# Reading an antibody interface, swap by swap

## The surface being covered

The binder covers a patch of a DUF1508 domain-containing protein from Candidatus Yanofskybacteria. The patch joins strand residues such as Y27 and W40, loop residues K22 to I24, K42 and N43, and a helix that starts near I44 and runs past K48 and R49. It offers greasy spots (I24, W40, I44), several positive charges and some exposed backbone.

Target sequence: MKKILNVKTKYGSFNCIFESEKDIGGYSVEAKNVQGAVSWGKNINEAKRMIVEAVEGAIEAKAIFRIQ

The binder is an antibody Fv, a paired heavy-chain and light-chain variable domain. Numbers simply count along each chain and follow no antibody numbering scheme.

Starting binder, both chains: VH: QVQLPESGPRLVKPSETLSLTCSVSGESISRGRYAWTWIRQHPGKGLEWIGNIFRGGYTSYSPSLKTRLTISIDTSKNQFYLRLNSATAADTAVYYCARGLLGDEDVPGYMNALGVWGQGTTVTVSS VL: DIVMTQSPLSLPVTPGEPASISCRSSQSLLDDDGTTLLDWYLQKPGQSPQLLIYLASNRFSGVPDRFSGSGSGTYFTLKISRVEAEDVGVYYCMQSFQSPDTFGQGTKVEIK

Predicted structure:
């Protein structure tokens, strides 16, 4: 079952898709409309914490390339 | 039926690396949805979570130990490992390995329910 | 880090009487799937810890039904309806909601 939650970051809020992993357990997560922002967590709370980091990292990486 | 004996040196000198092995018997470490976990207990104190490794390759470490800590897995030997660099007397403890069960959509939130424990091994860090 | 606070830290009991141990977390342990990520363990003298209760209220396989857990949010209780001699040891609550996973200080239950 997929679960969509709105996740707050320092760059705004993003809808994220959480899906339980049947083979390894825990939850995979990806942020809608943020290319490359994916992660995994042992429960939903940890997956939220991980996707915040991935979203902020993806946005900051794009900002670094623009400065170059 | 599942057993998790810990093994490794019982005496470690300060600044050396504390290395322990958890040997998994009665099941394959490459199957299931488990968190392979290290816990320690200092003399006369309570339990402290060190970290774990998941079958998917993800790790989670206690922040206080993270800079010195490596947890790894060898599926061909059915073992997982604790490596703690730069040992000090504060690392003296009984070390346990344990198996936590990860949830899914049918049984969500089974995380770190540590249903299987090793017998524990005492490690002393002393000159 | 989530701080887990147990009370009492020492609990002398008389066999046959009920016992109750509380555990308080510094923040809610309720995950978004509706589960409460709080477990209870018993460490008998000279033994490894053993799981008693998972997800606040579920007895683990083989655990006698005199043990029960309750609570939600930030306050949790483990009850023993009729204490037996084999129930002595140190009881720990543990949260797995947020890394690092953390234990309470332990409650030592002993026969007075």
């Amino acid at each position: 079952m997929k679960k969509i939650l709105n996740v707050k970051t320092k760059y705004g809020s993003f809808n994220c898709i959480f899906e339980s992993e049947k083979d390894i357990g825990g939850y995979s997560v990806e942020a809608k409309n943020v290319q490359g922002a994916v992660s995994w967590g042992k429960n939903i709370n940890e997956a939220k914490r991980m996707i915040v980091e991935a979203v902020e990292g993806a946005i900051e990486a794009k900002a670094i390339f623009r400065i170059q | 039926q599942v057993q998790l004996p810990e093994s490794g040196p019982r005496l470690v000198k300060p600044s050396e690396t504390l290395s322990l092995t958890c040997s998994v018997s009665g099941e394959s470490i490459s199957r299931g949805r488990y968190a392979w976990t290290w816990i320690r207990q200092h003399p006369g104190k309570g339990l402290e979570w060190i970290g774990n490794i998941f079958r998917g390759g993800y790790t989670s470490y206690s922040p206080s130990l993270k800079t010195r800590l490596t947890i790894s897995i060898d599926t061909s030997k059915n073992q997982f490992y604790l490596r703690l660099n730069s040992a000090t007397a504060a690392d003296t403890a009984v070390y346990y390995c344990a198996r936590g069960l990860l949830g899914d959509e049918d049984v969500p939130g089974y995380m770190n329910a540590l249903g299987v424990w090793g017998q524990g091994t005492t490690v002393t860090v002393s000159s | 880090d989530i701080v887990m606070t147990q009370s009492p830290l020492s609990l002398p009991v008389t066999p046959g009487e009920p016992a109750s141990i509380s555990c308080r977390s510094s923040q809610s342990l309720l995950d978004d799937d509706g589960t409460t990520l709080l477990d209870w363990y018993l460490q008998k003298p000279g033994q490894s810890p053993q799981l008693l209760i998972y997800l606040a209220s579920n007895r683990f396989s083989g655990v006698p039904d005199r043990f029960s857990g309750s609570g939600s949010g930030t306050y949790f209780t483990l009850k023993i309806s009729r204490v037996e001699a084999e129930d002595v040891g140190v009881y720990y609550c543990m949260q797995s909601f947020q890394s690092p996973d953390t234990f309470g200080q332990g409650t030592k239950v002993e026969i007075k």

Every structure and every effect on binding described here is computed by a prediction model, not measured in a laboratory.

In the starting model, the heavy-chain lies over the K22–G25 stretch, W40 and K42, while the light-chain reaches Y27 and the start of the helix. Each step below tests one or more swaps on the running best.

## Heavy-chain S60Y

Heavy-chain S60 sits in CDR-H2, close to the target but without a steady contact. Is S60Y likely to strengthen binding?

Yes, likely: the variant is predicted to bind better, and it becomes the running best. Y60 now lies against the target's W40, K42 and E46, and its side chain hydrogen-bonds to the backbone of K42. The probable reason is that a large aromatic residue with a polar hydroxyl fills space that a small serine leaves empty.

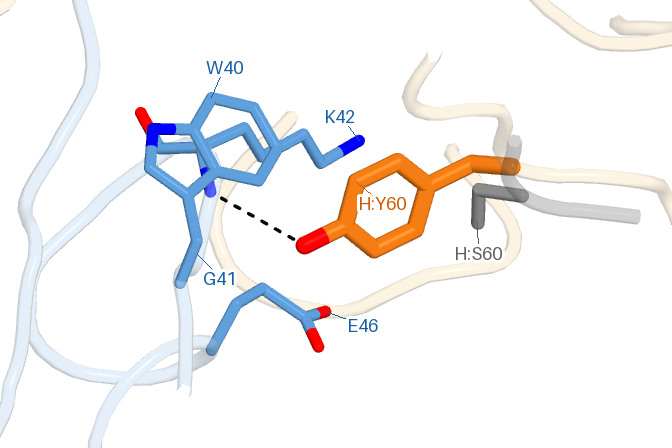
Heavy-chain S60Y beside the target's W40, G41, K42 and E46, with the old side chain in gray, the new one in orange and the target's residues in blue. Each close-up shows one of several predicted models, with close polar atoms joined by dashes; only those that persist from model to model count as bonds in the text.

## Heavy-chain R55Q and Y58T, light-chain D33Y

In CDR-H2, R55 forms a salt bridge with the target's D23 and Y58 rests on I24 and W40. In CDR-L1, D33 hydrogen-bonds to Y27 and touches I44. Would R55Q, Y58T and D33Y together strengthen how the binder grips the target?

No, the grip is predicted to weaken greatly, and the running best stays. The model no longer settles on a reliable placement, so there are no new contacts to read. One likely factor is charge, since R55Q gives up the positive partner of D23, but the three swaps can't be separated.

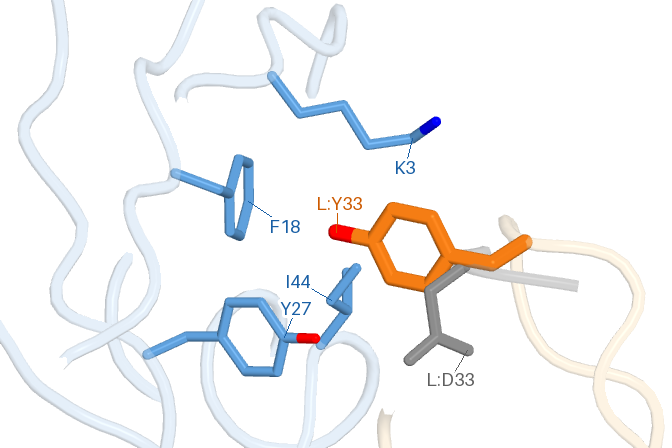
Light-chain D33Y, laid onto the earlier design's pose, with the target's K3, F18, Y27 and I44.

## Light-chain Q98N

Light-chain Q98, in CDR-L3, lies against the target's R49. Is it true that Q98N would leave binding to the target unaffected?

Yes, essentially unaffected, by prediction; the running best is kept. N98 still touches R49 and now hydrogen-bonds to both N45 and R49. Elsewhere, heavy-chain E105 meets M1 and D106 pairs with K22. Asparagine is shorter but equally polar, which may be why the exchange is tolerated. The added contacts bring no predicted gain.

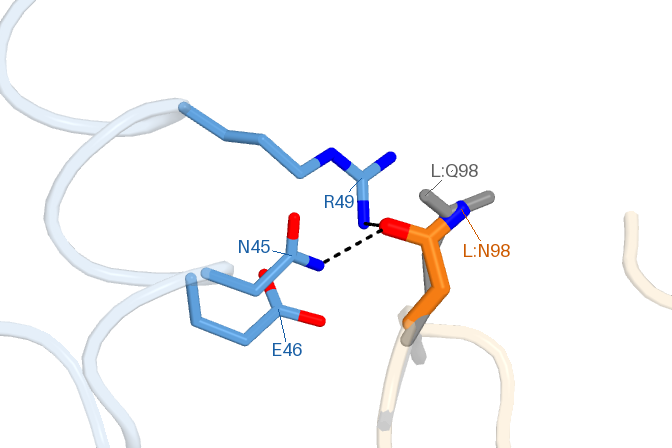
Light-chain Q98N with the target's N45, E46 and R49.

## Heavy-chain F54L, light-chain F97Y

Heavy-chain F54, in CDR-H2, covers the target's W40 and K42. Light-chain F97, in CDR-L3, touches N45, and its backbone hydrogen-bonds to N43 and N45. Claim: the F54L and F97Y variant is a better binder than the running best. Agree or disagree?

Disagree; it is predicted to bind far worse, and the running best holds. The modelled complex loses its dependable arrangement. Leucine lacks the aromatic ring that F54 lays against W40, a plausible cost, though F97Y may share the blame.

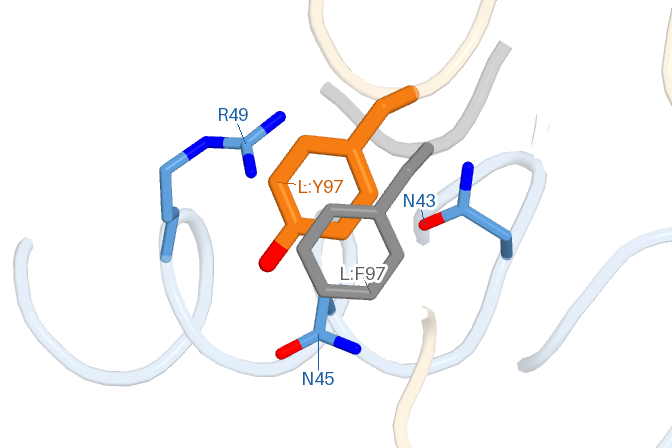
Light-chain F97Y with the target's N43, N45 and R49.

## Heavy-chain Y58L and Y60W, light-chain F97L

Heavy-chain Y58 touches the target's I24 and W40. Y60 covers W40, K42 and E46 and bonds to the backbone of K42. Light-chain F97 again contributes its contact with N45 and its backbone bonds. I would like to ask, if you don't mind, whether swapping all three is bad news for binding.

Yes, it's bad news: predicted binding falls sharply, and the running best is unchanged. No trustworthy pose emerges. Two of the swaps, Y58L and F97L, remove aromatic rings, which probably hurts, but the step can't say which change matters most.

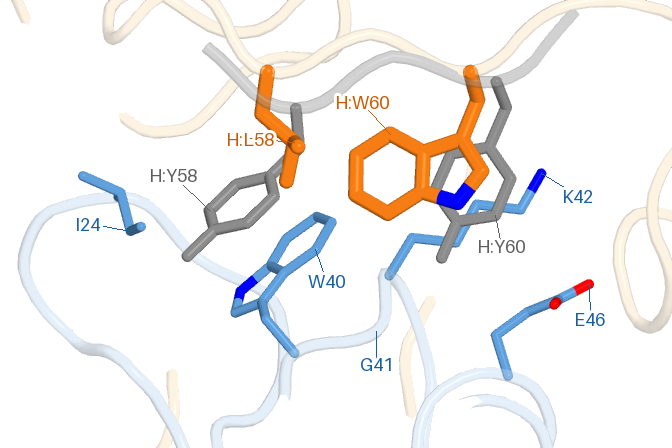
Heavy-chain Y60W and Y58L, laid onto the earlier design's pose, with the target's I24, W40, G41, K42 and E46.

## Heavy-chain Y60H and N112T

Y60 holds the contacts just described, while heavy-chain N112, in CDR-H3, only grazes the target's K42. Would the Y60H and N112T variant hurt the binder's grip on the target?

Yes, it is predicted to weaken binding badly, so the running best carries on. The model can't place this variant with confidence. Histidine is smaller than tyrosine and probably covers less of W40 and K42. Since N112 starts with so little contact, Y60H is the likelier culprit, but that remains unproven.

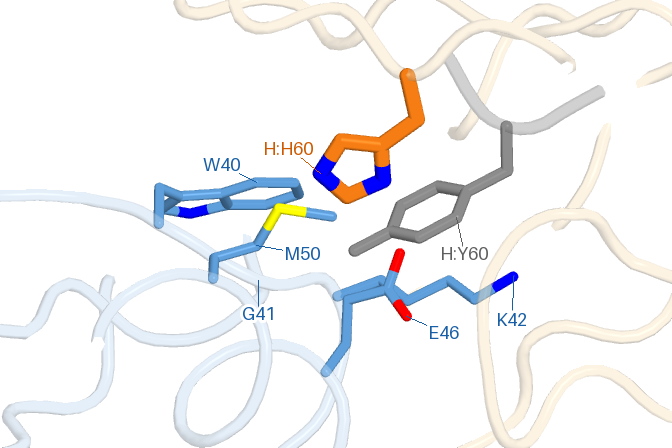
Heavy-chain Y60H with the target's W40, G41, K42, E46 and M50.

## Heavy-chain F54I and R55F

These neighbours in CDR-H2 do different jobs: F54 covers the target's W40 and K42, and R55 pairs with D23. Is the double swap F54I and R55F likely to strengthen binding?

No, it probably weakens it, and by a large margin; the running best remains. The predicted complex is too uncertain to show new contacts. Aromatic character leaves position 54, and a positive charge leaves position 55. Either loss could contribute.

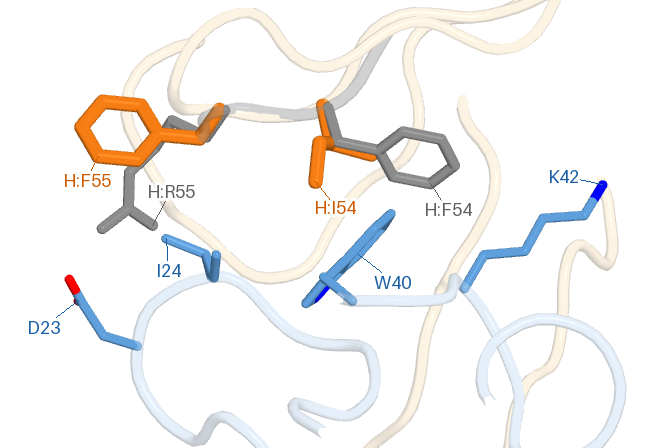
Heavy-chain R55F and F54I, laid onto the earlier design's pose, with the target's D23, I24, W40 and K42.

## Heavy-chain E105D, light-chain D33M

Heavy-chain E105, in CDR-H3, forms a salt bridge with the target's K22 and bonds to the backbone of M1. Light-chain D33 bonds to Y27 and touches I44. Would E105D and D33M strengthen how the binder grips the target?

No, binding is expected to stay roughly where it was, and the running best is kept. D105 keeps its bond to M1 and gains one to S20, but loses the K22 pairing. M33 trades the Y27 bond for greasy contact with M1, K3 and I44. Heavy-chain R55 and light-chain D31 also lose contacts, so gains and losses may roughly cancel.

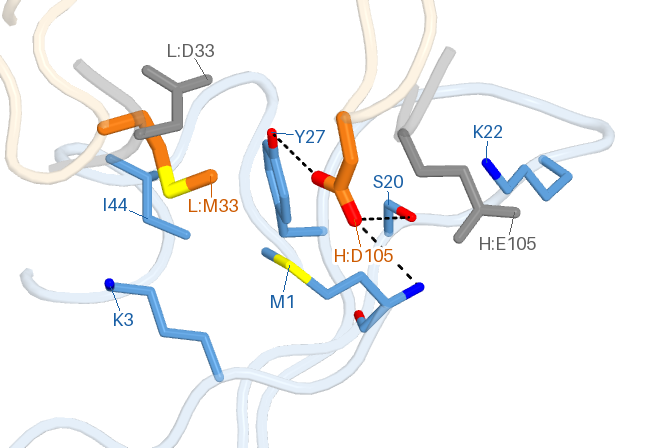
Light-chain D33M and heavy-chain E105D with the target's M1, K3, S20, K22, Y27 and I44.

## Heavy-chain R55T and L102D, light-chain Q98N

R55 pairs with the target's D23, heavy-chain L102 in CDR-H3 touches G25, and light-chain Q98 lies against R49. Is it true that making all three swaps would leave binding unaffected?

No, binding is predicted to rise, and this variant becomes the running best. T55 only skims D23 and I24, and D102 has no steady contact. N98 bonds to N45 and R49, while heavy-chain M111 now reaches G25 and N112 reaches K42. Q98N looked neutral alone, so the gain probably involves the heavy-chain swaps, but their own contacts don't explain it.

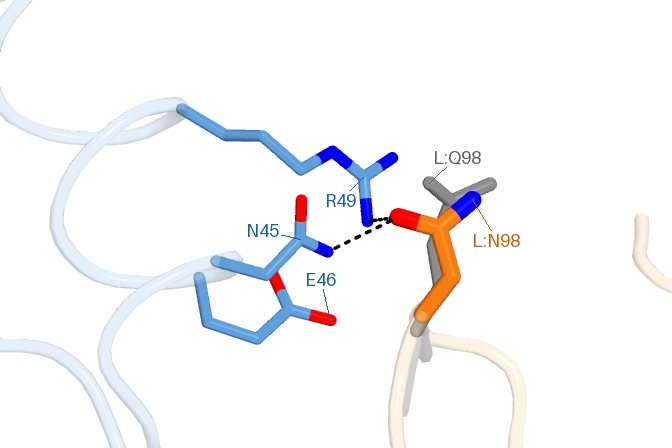
Light-chain Q98N with the target's N45, E46 and R49.

## Heavy-chain F54L and Y58I, light-chain N98W

F54 lies on the target's W40 and K42, Y58 on I24 and W40, and N98 bonds to N45 and R49. Claim: the variant with F54L, Y58I and N98W is a better binder than the running best. Agree or disagree?

Disagree; it is predicted to bind much worse, and the running best stands. The computed arrangement falls apart. Two aromatic side chains facing W40 become aliphatic, a likely cost, while bulky N98W adds a further unknown.

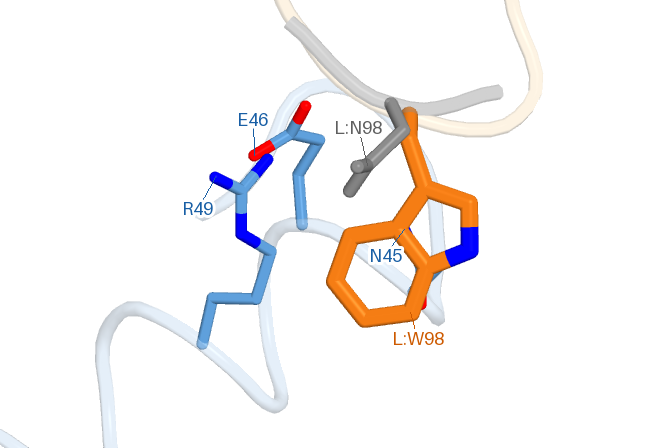
Light-chain N98W, laid onto the earlier design's pose, with the target's N45, E46 and R49.

## Light-chain D31Q

Light-chain D31, in CDR-L1, touches the target's I44, and its side chain hydrogen-bonds to the backbone of I44 and N45 at the start of the helix. I would like to ask, if you don't mind, whether D31Q is bad news for binding.

Yes, it's bad news, and a large loss is predicted from this swap alone. The running best stays, and Q31 has no reliably modelled contacts. Glutamine is longer than aspartate and uncharged, so it probably can't replace those close bonds.

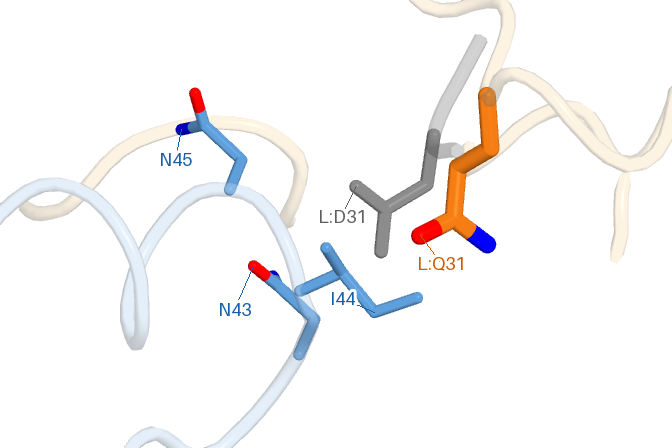
Light-chain D31Q, laid onto the earlier design's pose, with the target's N43, I44 and N45.

## Heavy-chain T55N and Y58P, light-chain D31E

T55 skims the target's D23 and I24, Y58 covers I24 and W40, and D31 bonds to the backbone of I44 and N45. Would the T55N, Y58P and D31E variant hurt the binder's grip on the target?

Yes, predicted binding weakens severely, and the running best is retained. Again, the model finds no convincing placement. Y58P removes an aromatic side chain, which is probably costly. D31E keeps the charge but adds length, and its share can't be isolated.

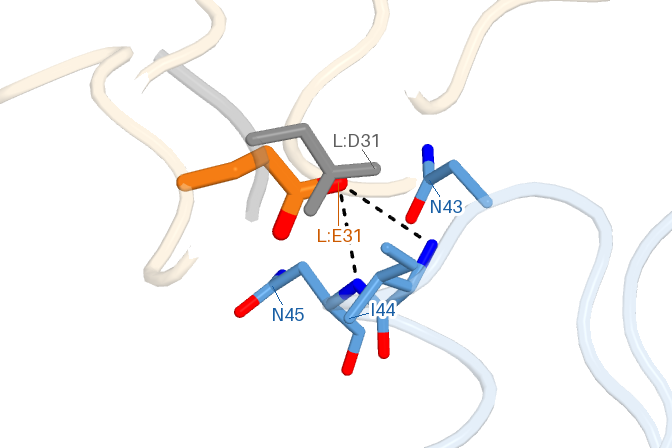
Light-chain D31E with the target's N43, I44 and N45.

## Light-chain D31Y and F97R

D31 holds the backbone of I44 and N45. F97 touches N45, and its own backbone bonds to N43 and N45. Is the D31Y and F97R pair likely to strengthen binding?

No, it probably weakens it by a wide margin, leaving the running best in place. The variant's pose is too doubtful to interpret. Both swaps bring in larger side chains, and F97R adds a positive charge near the target's K42 and R49, so crowding or repulsion is plausible.

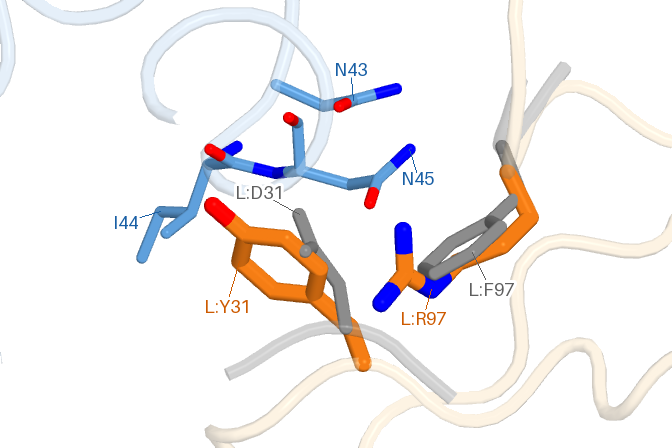
Light-chain D31Y and F97R, laid onto the earlier design's pose, with the target's N43, I44 and N45.

## Heavy-chain G56S and Y60W, light-chain D101E

Heavy-chain G56 comes only lightly near the target's I24. Y60 now reaches M50 as well as W40, K42 and E46, and light-chain D101 forms a salt bridge with K42. Would these three swaps strengthen how the binder grips the target?

No, the grip is predicted to weaken greatly, and the running best persists. No secure pose is found. Tryptophan is aromatic but bulkier than tyrosine and lacks its hydroxyl, so Y60W is a reasonable suspect, not a proven one.

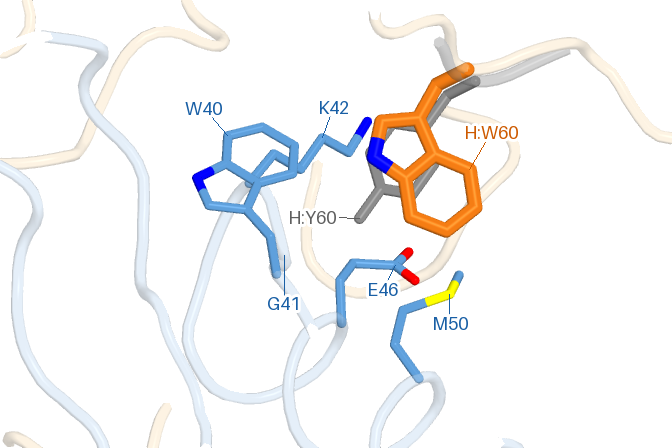
Heavy-chain Y60W, laid onto the earlier design's pose, with the target's W40, G41, K42, E46 and M50.

## Light-chain L37T

Light-chain L37, in CDR-L1, rests against the target's N43. Is it true that L37T would leave binding unaffected?

No, binding is predicted to drop sharply, and the running best stays. Only one residue changes, yet the model loses confidence in the whole pose. Threonine is smaller and more polar, so it probably fills the space less well. One contact with N43 hardly accounts for so large an effect.

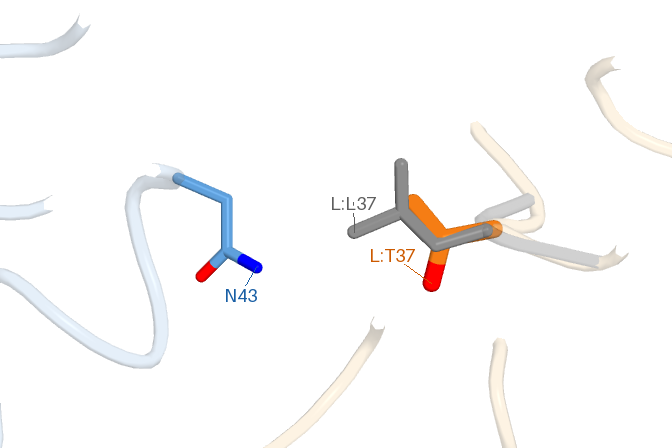
Light-chain L37T, laid onto the earlier design's pose, with the target's N43.

## Heavy-chain Y110Q, light-chain S96T

Heavy-chain Y110, in CDR-H3, has no steady contact with the target. Light-chain S96, in CDR-L3, uses its backbone to hydrogen-bond to N43. Claim: the Y110Q and S96T variant is a better binder than the running best. Agree or disagree?

Agree, it is predicted to bind better, and it becomes the running best. Q110 still makes no steady contact, and T96 keeps the same backbone bond. The new contacts lie elsewhere: heavy-chain N112 bonds to the backbone of K42, and light-chain D33 touches Y27. These may help, but neither swap can claim the credit.

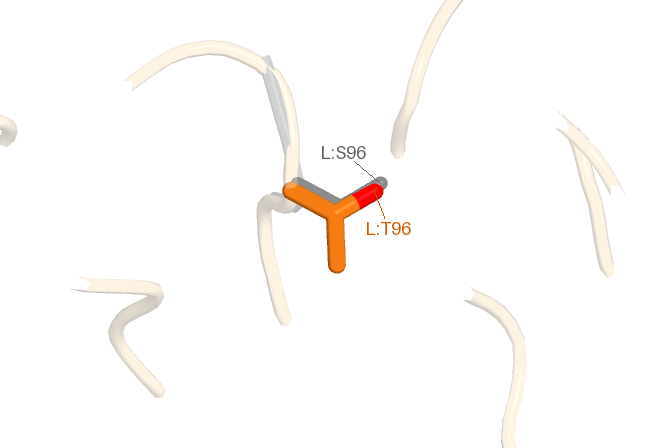
Light-chain S96T, with no target residue close enough to be drawn.

## Heavy-chain Y58N and G109R, light-chain F97L

Y58 covers the target's I24 and W40, heavy-chain G109 has no steady contact, and F97 supports the N43–N45 stretch. I would like to ask, if you don't mind, whether this trio is bad news for binding.

Yes, it's bad news: a large predicted loss, with the running best unchanged. The complex can't be modelled dependably. Y58N and F97L both remove aromatic rings, a likely weakness, while the effect of G109R stays hidden among the three.

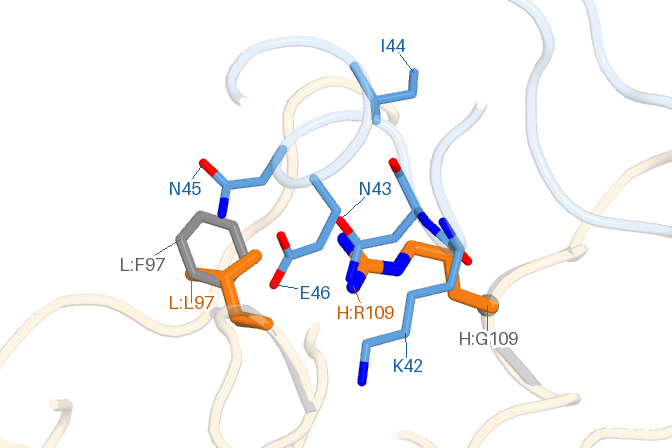
Light-chain F97L and heavy-chain G109R, laid onto the earlier design's pose, with the target's K42, N43, I44, N45 and E46.

## Heavy-chain F54V, light-chain T96E

F54 covers the target's W40 and K42, and T96 makes its backbone bond to N43. Would the F54V and T96E variant hurt the binder's grip on the target?

Yes, it is predicted to weaken binding greatly, and the running best stays as it is. No firm placement survives. Valine is much smaller than phenylalanine and not aromatic, so it probably covers W40 poorly, though T96E also adds size and charge.

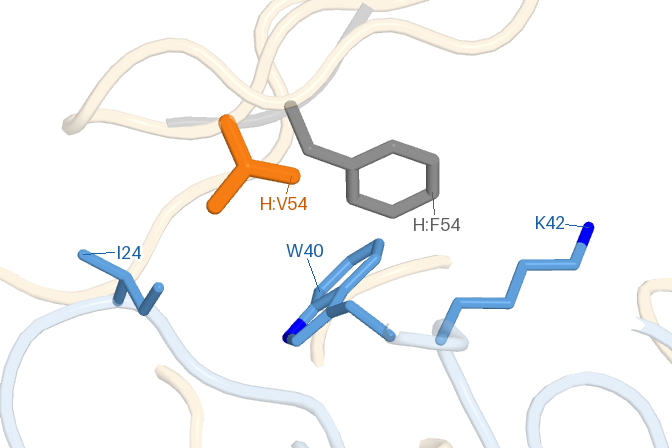
Heavy-chain F54V with the target's I24, W40 and K42.

## The design that comes out on top

The best design is the one reached with Y110Q and S96T. It carries heavy-chain T55, Y60, D102 and Q110 and light-chain T96 and N98. It is predicted to bind far better than the start, with moderate confidence in its interface.

Final binder, both chains: VH: QVQLPESGPRLVKPSETLSLTCSVSGESISRGRYAWTWIRQHPGKGLEWIGNIFTGGYTYYSPSLKTRLTISIDTSKNQFYLRLNSATAADTAVYYCARGLDGDEDVPGQMNALGVWGQGTTVTVSS VL: DIVMTQSPLSLPVTPGEPASISCRSSQSLLDDDGTTLLDWYLQKPGQSPQLLIYLASNRFSGVPDRFSGSGSGTYFTLKISRVEAEDVGVYYCMQTFNSPDTFGQGTKVEIK

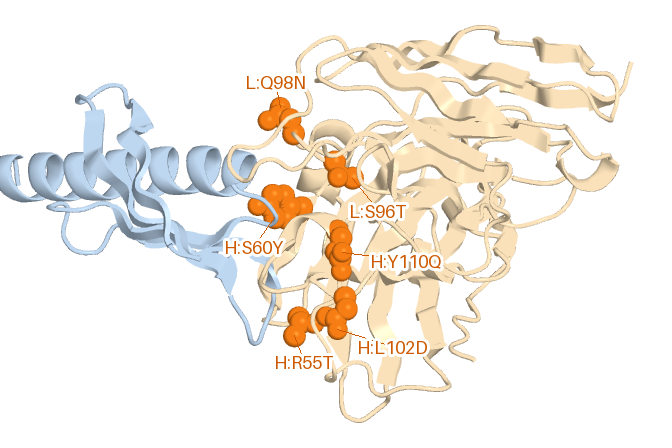
The whole final complex, with the target in pale blue, the binder in pale orange and the side chains that differ from the start as orange spheres.

## What this target wants from a binder

The predictions favor an aromatic heavy-chain cluster over the target's I24, W40 and K42. Position 60 gives the clearest lesson: tyrosine helps on its own, while variants containing tryptophan or histidine there do badly. Keep F54 and Y58 aromatic too. Every variant that replaces either with a non-aromatic residue fares far worse, although always alongside other swaps.

On the light-chain, keep D31, a short acidic residue that reaches the backbone of I44 and N45. Glutamine fails there alone, and glutamate and tyrosine fail in company. Keep L37 greasy, since threonine alone is costly. F97 is best left as it is: tyrosine, leucine and arginine all appear in poor variants, but never alone.

Other positions look more forgiving. Light-chain 98 accepts a small polar residue facing N45 and R49, while tryptophan appears only in a failed combination. Heavy-chain 55 can lose its charge to threonine in a successful combination, so the salt bridge with D23 seems dispensable there. Light-chain 96 accepts threonine in another, but glutamate is a risk.

Above all, be wary of changing several anchor residues at once: such variants do badly in the predictions, and they don't reveal which change is to blame.